The surface covered by this binder is a patch of largely hydrophobic β-strands, bordered by more polar loops and an N-terminal segment, on sarcosine oxidase subunit gamma from an unclassified Pararhizobium. The sequence used may represent just one domain.

Target sequence: MDDILKDLQACPLDRVWVPGHYGAALTTEKSGITLERTTPTSLVQLSLFPGQEKKALTALKKQGIQAFPESGHADLATKLSIYSLGAGRYWLESAATDLHSSLASAIPAETGSVTDLSSALTALTVSGSDVTTVLAKGIAVDLHTQNFLVGKVAQTNVHHMPVMLVRLETNQFRLFAFSTYAESTLHWLENACRNHGFQRI

The starting minibinder, 73 residues long: SYGGLDFAEFLKLSPEEQLQRLIDLYQSARDKGNREAMLYHVENILFFNPDAEQKISDPDLRKNFRKVKNHFQ

Here is the predicted structure of the unmutated complex.
Amino acid sequence: MDDILKDLQACPLDRVWVPGHYGAALTTEKSGITLERTTPTSLVQLSLFPGQEKKALTALKKQGIQAFPESGHADLATKLSIYSLGAGRYWLESAATDLHSSLASAIPAETGSVTDLSSALTALTVSGSDVTTVLAKGIAVDLHTQNFLVGKVAQTNVHHMPVMLVRLETNQFRLFAFSTYAESTLHWLENACRNHGFQRI
Amino acid sequence: SYGGLDFAEFLKLSPEEQLQRLIDLYQSARDKGNREAMLYHVENILFFNPDAEQKISDPDLRKNFRKVKNHFQ
């Protein structure tokens, strides 16, 4: 009872990921669904006190951060992506291994907090012509393009598992899920794709 | 709904209402001895409000939130 960590297990997808073609048709060209592990090297939450955005941008200028994205949107770039979750909450993503320490050193404690999420989350990218139909089976957010635009970000769920969802392109989404639920999230996605067929790459 | 959490309703709540709902669900799970649901609700607090520690007055929940958060860092 006293050790809540006893039941907490990391289940990274690395152990279960076998690239290939899966599902009913075995001809993935017809399905158009592709699944890819895209877990970031570094993922950091920046939480700002109200009114501190300008001070934060000044402090982060040397880190190459020029602006925060509009609420509920992402600024996707090769070296650094920024996701706005609203109300001064941002996720920052980079291939650099020192993102957390760099941001923590730059942000004064009175401006906000910097939380390392790099070990907490796994990411999957799901793409293909049927991807919106597949995701709609378990995601309550309206995913029609006019209602969930490219660059849009939402904290939501897949089945009973919380996810952060990003539309990267018209037919491409990325899901961030806790590592403890990554395999369950993958299994749900694959079951939802079963009649479409899918490829793991 | 798993653990008593209905996401269709939950996602419409404000961040403060979301936190209070998860605190209530955690406490209900603890009253029933449901350790799996207790952990699930702690993980959802971390996901939706990772800076919640000082907003949690329940000392048992605050301790477990800190443990789970530190495990992922």
């Amino acid at each position: 009872m006293d050790d809540i960590l006893k039941d907490l297990q990391a289940c990274p997808l690395d152990r279960v990921w076998v690239p290939g073609h899966y599902g009913a048709a075995l001809t993935t060209e017809k399905s158009g669904i592709t699944l890819e592990r895209t877990t970031p090297t570094s993922l950091v939450q920046l939480s700002l006190f109200p009114g501190q955005e300008k001070k934060a941008l000044t402090a982060l200028k040397k880190q190459g951060i020029q602006a925060f994205p509009e609420s509920g949107h992402a600024d996707l770039a090769t070296k650094l992506s920024i996701y706005s979750l609203g109300a001064g909450r941002y996720w920052l993503e980079s291939a650099a291994t020192d993102l957390h320490s760099s941001l923590a050193s730059a942000i004064p404690a009175e401006t906000g907090s910097v939380t390392d999420l790099s070990s907490a989350l796994t990411a999957l990218t799901v793409s293909g012509s049927d991807v919106t139909t597949v995701l709609a089976k378990g995601i309550a957010v309206d995913l029609h393009t006019q209602n969930f635009l490219v660059g849009k970000v939402a904290q939501t769920n897949v089945h009973h598992m919380p996810v952060m969802l990003v539309r990267l392109e018209t037919n491409q989404f990325r899901l961030f899920a806790f590592s403890t639920y990554a395999e369950s999230t993958l299994h749900w996605l694959e079951n939802a794709c079963r009649n479409h067929g899918f490829q793991r790459i | 709904s798993y653990g008593g959490l209905d996401f269709a309703e939950f996602l419409k709540l404000s961040p403060e209402e979301q936190l209070q709902r998860l605190i209530d669900l955690y406490q209900s799970a603890r009253d029933k001895g449901n350790r799996e649901a207790m952990l699930y609700h702690v993980e959802n607090i971390l996901f939706f409000n990772p800076d919640a520690e000082q907003k949690i007055s329940d000392p048992d929940l605050r301790k477990n939130f800190r443990k789970v958060k530190n495990h992922f860092q």

All structures and binding outcomes here are computed predictions, not experimental measurements.

At the start, the binder's third helix lays Leu46, Phe47 and Phe48 against the strands, its fourth helix meets the target's N-terminal segment, and its first helix sits by target Thr156 and Asn157. Each variant is made from, and compared with, the best design so far, called the reference.

## Variant 1: position 50

Changing binder proline 50 to glutamine is strongly disfavored by the calculation. Pro50, in the loop after helix 3, rests against target Gln45. The variant cannot be placed reliably, so its contacts are unknown. Proline restricts the backbone, and a more flexible residue may let this loop lose its shape.

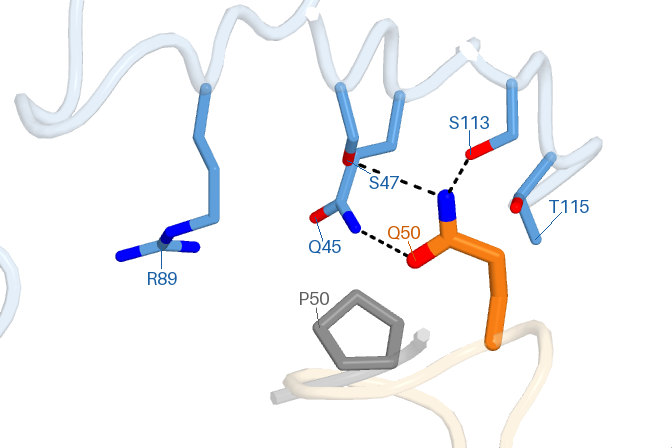
Proline 50 (gray) to glutamine (orange), with target residues including Gln45, Arg89 and Thr115 in blue. Only one of the repeated predictions is pictured each time, with dashes for its possible hydrogen bonds; only those that persist from model to model count as bonds in the text.

## Variant 2: position 43

Substituting binder glutamate 43 to alanine is predicted to weaken binding greatly. From helix 3, Glu43 hydrogen-bonds to target Thr180 and Tyr181 and leans on the latter. Alanine's methyl group can make neither bond, and no dependable pose emerges, suggesting that this position needs reach and a polar tip.

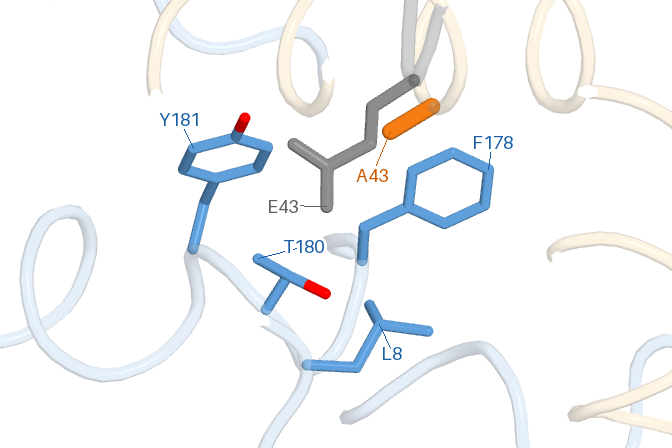
Glutamate 43 to alanine, beside target Leu8, Phe178, Thr180 and Tyr181.

## Variant 3: positions 50 and 51

Combining proline 50 to threonine with aspartate 51 to glutamate gives a binder far inferior by the score. In the reference, Pro50 touches target Gln45, while Asp51 hydrogen-bonds to target Gln45, Ser47 and Ser113. The variant's placement is uncertain. Losing the proline could be enough, as in variant 1, so the longer acid cannot be judged separately.

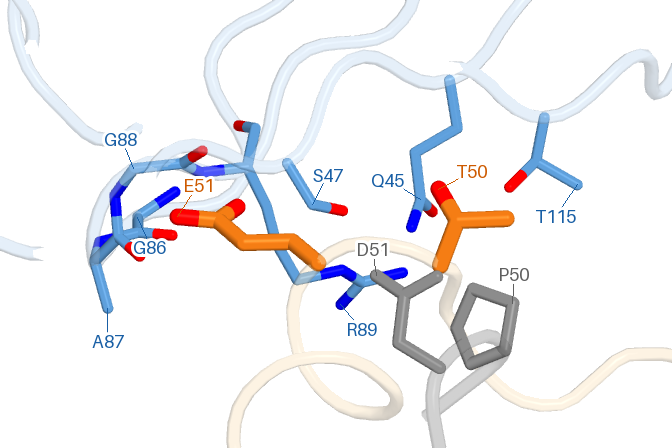
Proline 50 to threonine and aspartate 51 to glutamate, laid onto the reference pose near target Gln45, Ser47 and Arg89.

## Variant 4: position 46

With binder leucine 46 to phenylalanine, the modelled interface deteriorates sharply. Leu46, in helix 3, sits against target Phe178, and the new ring keeps that contact while adding target Leu117. Other contacts appear too, but binder Tyr2 and Phe7 both lose target His160. The bulkier side chain may disturb how the binder seats; extra contacts alone guarantee nothing.

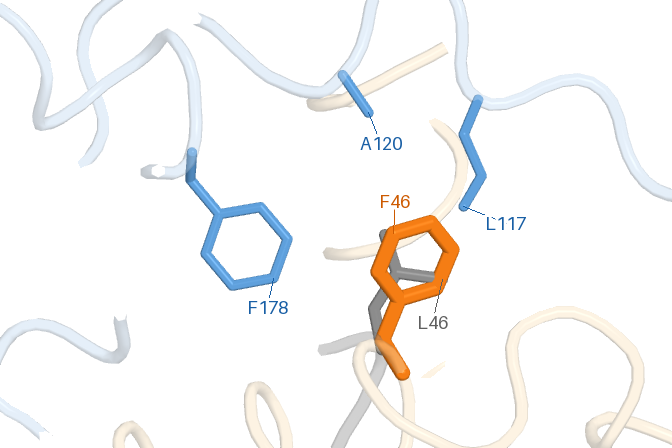
Leucine 46 to phenylalanine, with target Leu117, Ala120 and Phe178.

## Variant 5: positions 40 and 46

The binder carrying tyrosine 40 to glutamate and leucine 46 to valine, both in helix 3, underperforms in silico. Tyr40 hydrogen-bonds to the backbone of target His160. Glu40 still bonds to that residue, and Val46 still reaches target Phe178. The binder shifts, however, and its Tyr2 and Phe7 leave target His160. Either smaller side chain could be responsible.

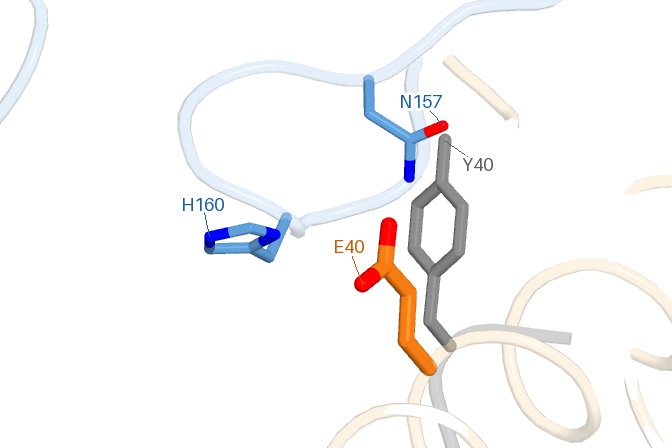
Tyrosine 40 to glutamate near target Asn157 and His160, with the old binder laid onto the new pose.

## Variant 6: position 40

On its own, binder tyrosine 40 to methionine is disfavored by the calculation. The hydrogen bond to the target His160 backbone disappears, and methionine only grazes target Tyr181. A flexible hydrophobic chain seems a poor replacement for a ring that presents a hydroxyl to this loop.

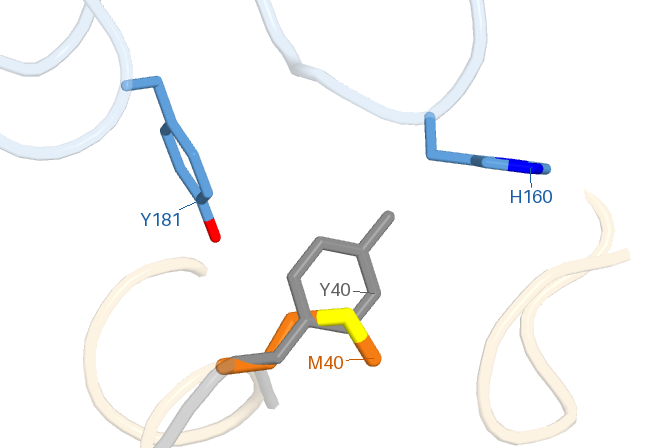
Tyrosine 40 to methionine, with target His160 and Tyr181.

## Variant 7: positions 11 and 72

Together, binder leucine 11 to isoleucine and phenylalanine 72 to methionine are predicted to weaken binding severely. Leu11 in helix 1 contacts target Thr156, while Phe72 in helix 4 nestles among target Leu8, Ala120, Phe178 and Thr180. The variant has no trustworthy pose. Both substitutions preserve hydrophobicity, so shape probably matters at one site or both.

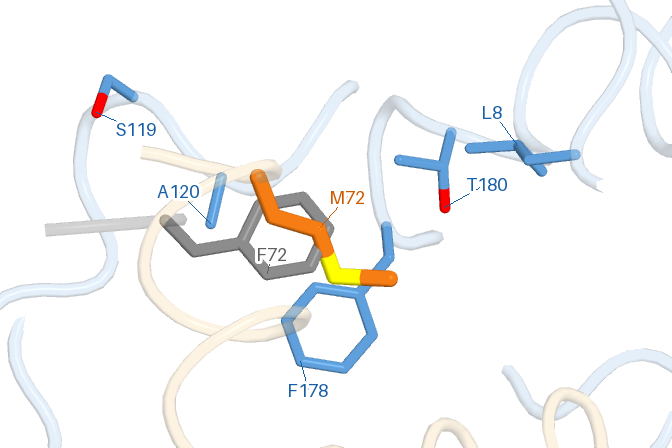
Phenylalanine 72 to methionine, among target Leu8, Ala120, Phe178 and Thr180.

## Variant 8: position 11

Binder leucine 11 to threonine underperforms in silico by a wide margin. Leucine lies against target Thr156, whereas the threonine variant cannot be positioned with confidence. Threonine and isoleucine both branch at the β-carbon, which may suit helix 1 or its packing less well than leucine does.

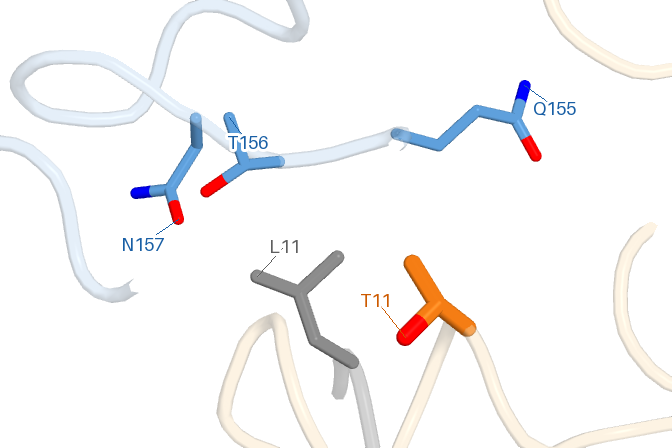
Leucine 11 to threonine, next to target Gln155, Thr156 and Asn157.

## Variant 9: position 44

On changing binder asparagine 44 to valine, the modelled interface improves, and this variant becomes the reference. Asn44, in helix 3, hardly reaches target Pro162, but valine settles against it. A nonpolar side chain plausibly suits the proline ring better than an amide. Nearby, binder Phe48 gains target Thr156, and binder Pro50 trades target Gln45 for Arg89.

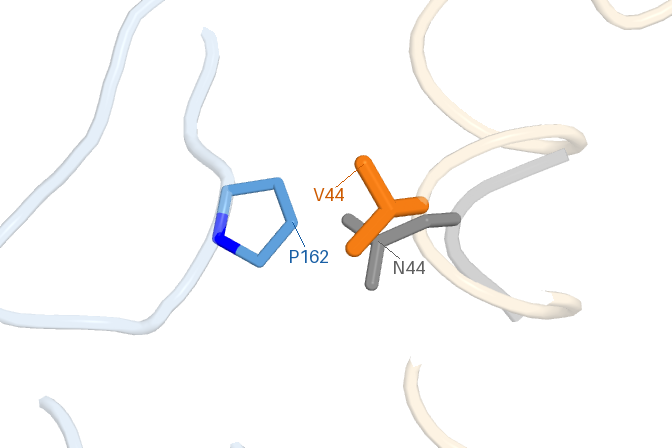
Asparagine 44 to valine, beside target Pro162.

## Variant 10: position 3

Binder glycine 3 to phenylalanine is favored by the calculation and is carried forward with Val44. Neither glycine nor phenylalanine makes a lasting target contact from this N-terminal loop, so the contacts do not explain the gain. Reduced backbone flexibility is one possibility.

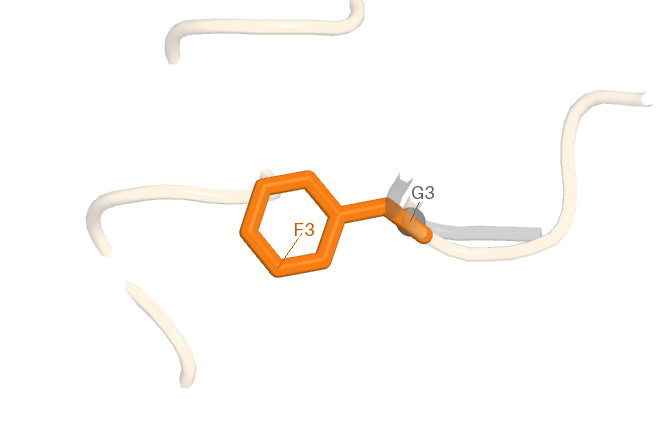
Glycine 3 to phenylalanine, with no target residue close enough to draw.

## Variant 11: positions 39 and 47

Pairing leucine 39 to histidine with phenylalanine 47 to methionine in binder helix 3 is inferior by the score. Leu39 contacts target Ile4, Asp7 and Leu8, while histidine holds none of them. Met47 keeps target Val163, Met164 and Phe178 and adds Trp91, but loses Gln155 and Pro162 as the binder shifts. Putting a polar ring at a mostly greasy contact may be costly, though neither substitution is tested alone.

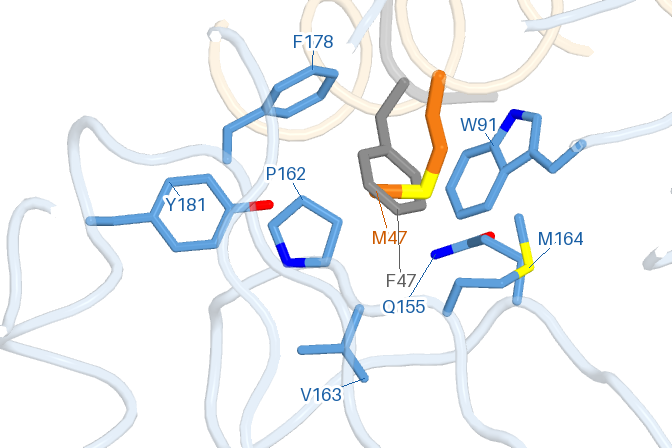
Phenylalanine 47 to methionine, among target Trp91, Gln155, Pro162, Val163, Met164 and Phe178.

## Variant 12: position 48

Binder phenylalanine 48 to aspartate is heavily disfavored by the calculation. At the end of helix 3, Phe48 covers target Gln155, Thr156 and Pro162. The variant adopts a different pose, where Asp48 merely brushes target Thr180 and Tyr181. Keeping the original pose would probably mean burying a charge where a broad ring fits.

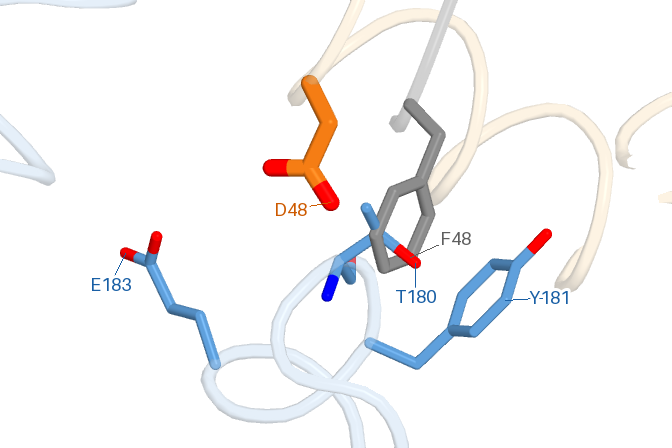
Phenylalanine 48 to aspartate near target Thr180, Tyr181 and Glu183, with the old binder laid onto the new pose.

## Variant 13: positions 43 and 47

The binder with glutamate 43 to tyrosine and phenylalanine 47 to methionine outperforms the reference in silico, and both substitutions are kept. Glu43 touches target Leu8 and hydrogen-bonds to Thr180. Tyr43 gives up the former, retains the bond, and lays its ring against target Met161, Pro162, Phe178 and Tyr181. Met47 occupies much the same site as Phe47, gaining target Trp91 but losing Met164 and the hydrogen bond to Gln155.

The pose shifts: binder Tyr2 now hydrogen-bonds to target His160, while binder Leu11 leaves target Thr156. Tyrosine's combination of polar tip and packing surface is an attractive explanation, but the credit belongs to the pair.

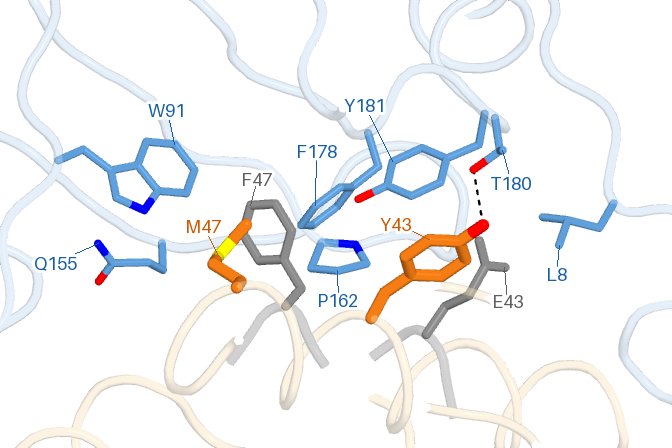
Glutamate 43 to tyrosine and phenylalanine 47 to methionine, with target Trp91, Pro162, Phe178, Thr180 and Tyr181.

## Variant 14: position 36

Binder glutamate 36 to aspartate leaves predicted binding essentially unchanged, so the reference stays. Glu36, early in helix 3, touches target His160, which the shorter acid no longer holds. Binder Arg35 also loses its hydrogen bond to the target Asp3 backbone. Neither interaction appears essential.

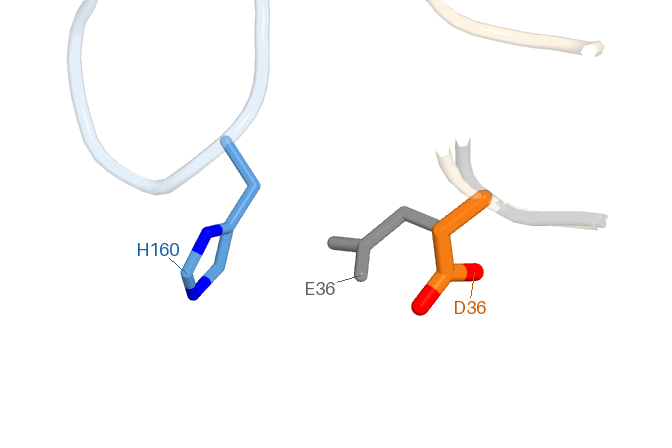
Glutamate 36 to aspartate, near target His160.

## Variant 15: positions 40 and 64

With binder tyrosine 40 to threonine and asparagine 64 to methionine, the modelled interface deteriorates badly. In the reference, Tyr40 hydrogen-bonds to target Asn157 and lies against Met161 and Pro162; binder Asn64, in helix 4, meets target Ile4 and Leu5. The binder moves, bringing its Thr40 to target Phe178, Thr180 and Tyr181 and leaving its Met64 without a steady partner. This fits the earlier losses on replacing Tyr40, although Met64 may contribute.

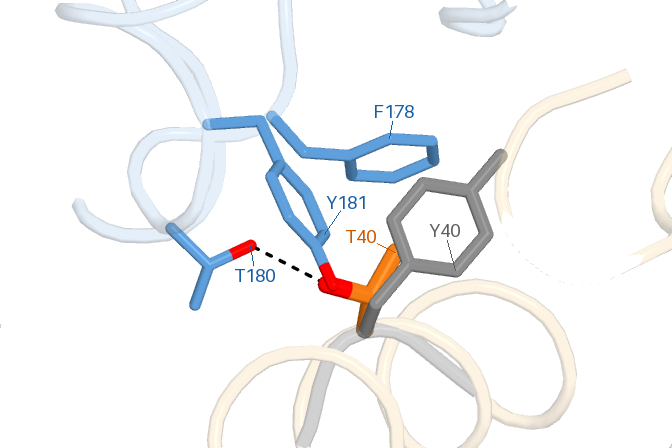
Tyrosine 40 to threonine near target Phe178, Thr180 and Tyr181, with the old binder laid onto the new pose.

## Variant 16: position 36

Binder glutamate 36 to isoleucine is predicted to weaken binding. Contact with target His160 goes, but aspartate loses it too without penalty. Here the pose also shifts, and binder Tyr2 loses its hydrogen bonds to target His160. An acidic, or simply polar, residue may help maintain the arrangement.

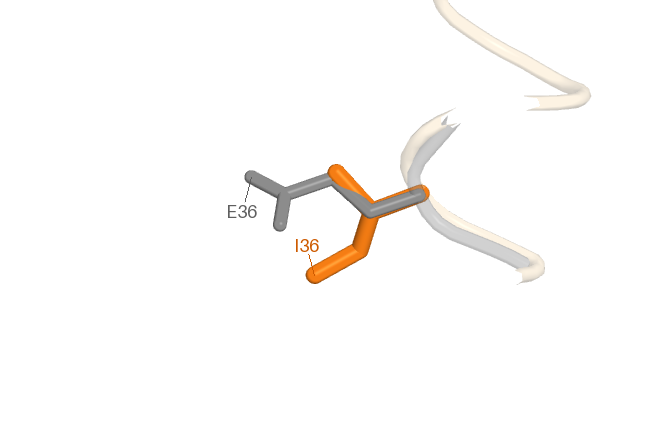
Glutamate 36 to isoleucine, with the old binder laid onto the new pose and no target residue near enough to draw.

## Variant 17: positions 39 and 72

Binder leucine 39 to tryptophan combined with phenylalanine 72 to glutamate is disfavored by the calculation. Leu39 rests on target Met161, whereas tryptophan only skims target Tyr181. Phe72 contacts target Ser119, Ala120, Phe178 and Thr180, of which glutamate retains just Ala120. Binder Arg35 and Met38 also release target Ile4. Both substituted sites lose packing, so either could account for the result.

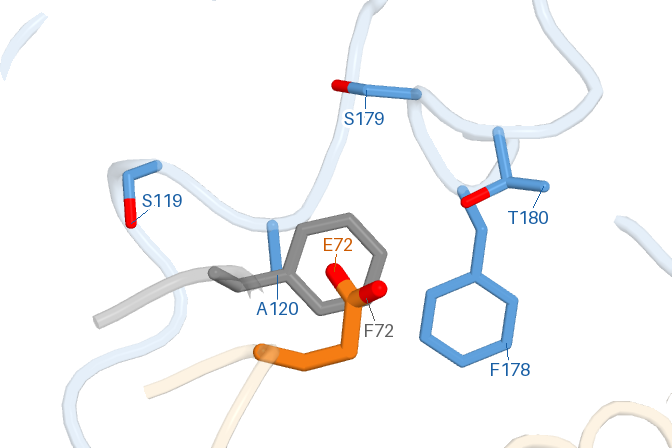
Phenylalanine 72 to glutamate, with target Ser119, Ala120, Phe178 and Thr180.

## Variant 18: position 72

Binder phenylalanine 72 to threonine is inferior by the score. As the pose shifts, the residue leaves the site by target Ala120 and Phe178, touches target Thr115, and hydrogen-bonds through its backbone to target His100 and Asp116. Binder Tyr2 loses its bonds to target His160. The new polar contacts apparently cannot make up for the ring's anchoring.

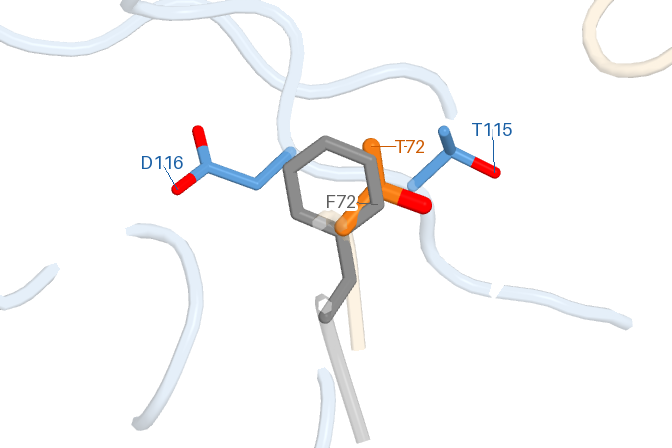
Phenylalanine 72 to threonine near target Thr115 and Asp116, with the old binder laid onto the new pose.

## The resulting design

The best design is variant 13, far superior to the start by the score and with a confidently predicted interface. It carries glycine 3 to phenylalanine, glutamate 43 to tyrosine, asparagine 44 to valine and phenylalanine 47 to methionine.

Final sequence: SYFGLDFAEFLKLSPEEQLQRLIDLYQSARDKGNREAMLYHVYVILMFNPDAEQKISDPDLRKNFRKVKNHFQ

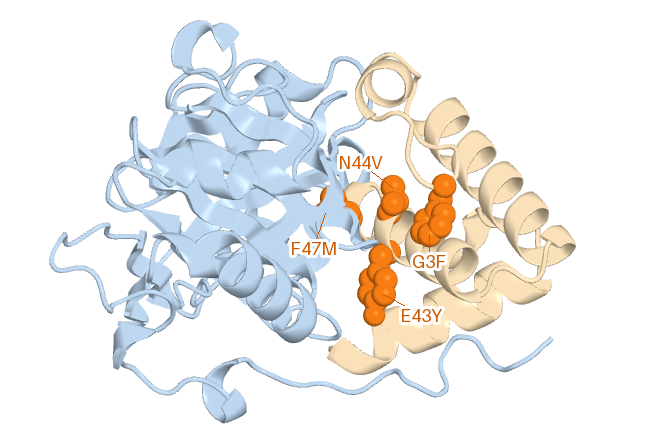
The whole final complex, with the target pale blue, the binder pale orange and side chains that differ from the start as orange spheres.

The predictions favor a binder whose third helix presents a fitted hydrophobic face to target Trp91, Pro162 and Phe178. On the binder, that means a small nonpolar residue at 44, leucine at 46, phenylalanine at 48, and methionine at 47 when paired with Tyr43. Binder tyrosines 40 and 43 combine packing with hydrogen bonds, to target Asn157 and Thr180 respectively.

Around this core, the calculations prefer that the binder keep its aromatic anchor at 72, proline at 50, leucine at 39 and an acid at 36. They also favor its Phe3, for unclear reasons, and Leu11, at least in the starting pose. They argue against a charge at 48, truncation at 43, extra bulk at 46, and removing the rings at 40 or 72, even when the replacement finds new contacts elsewhere.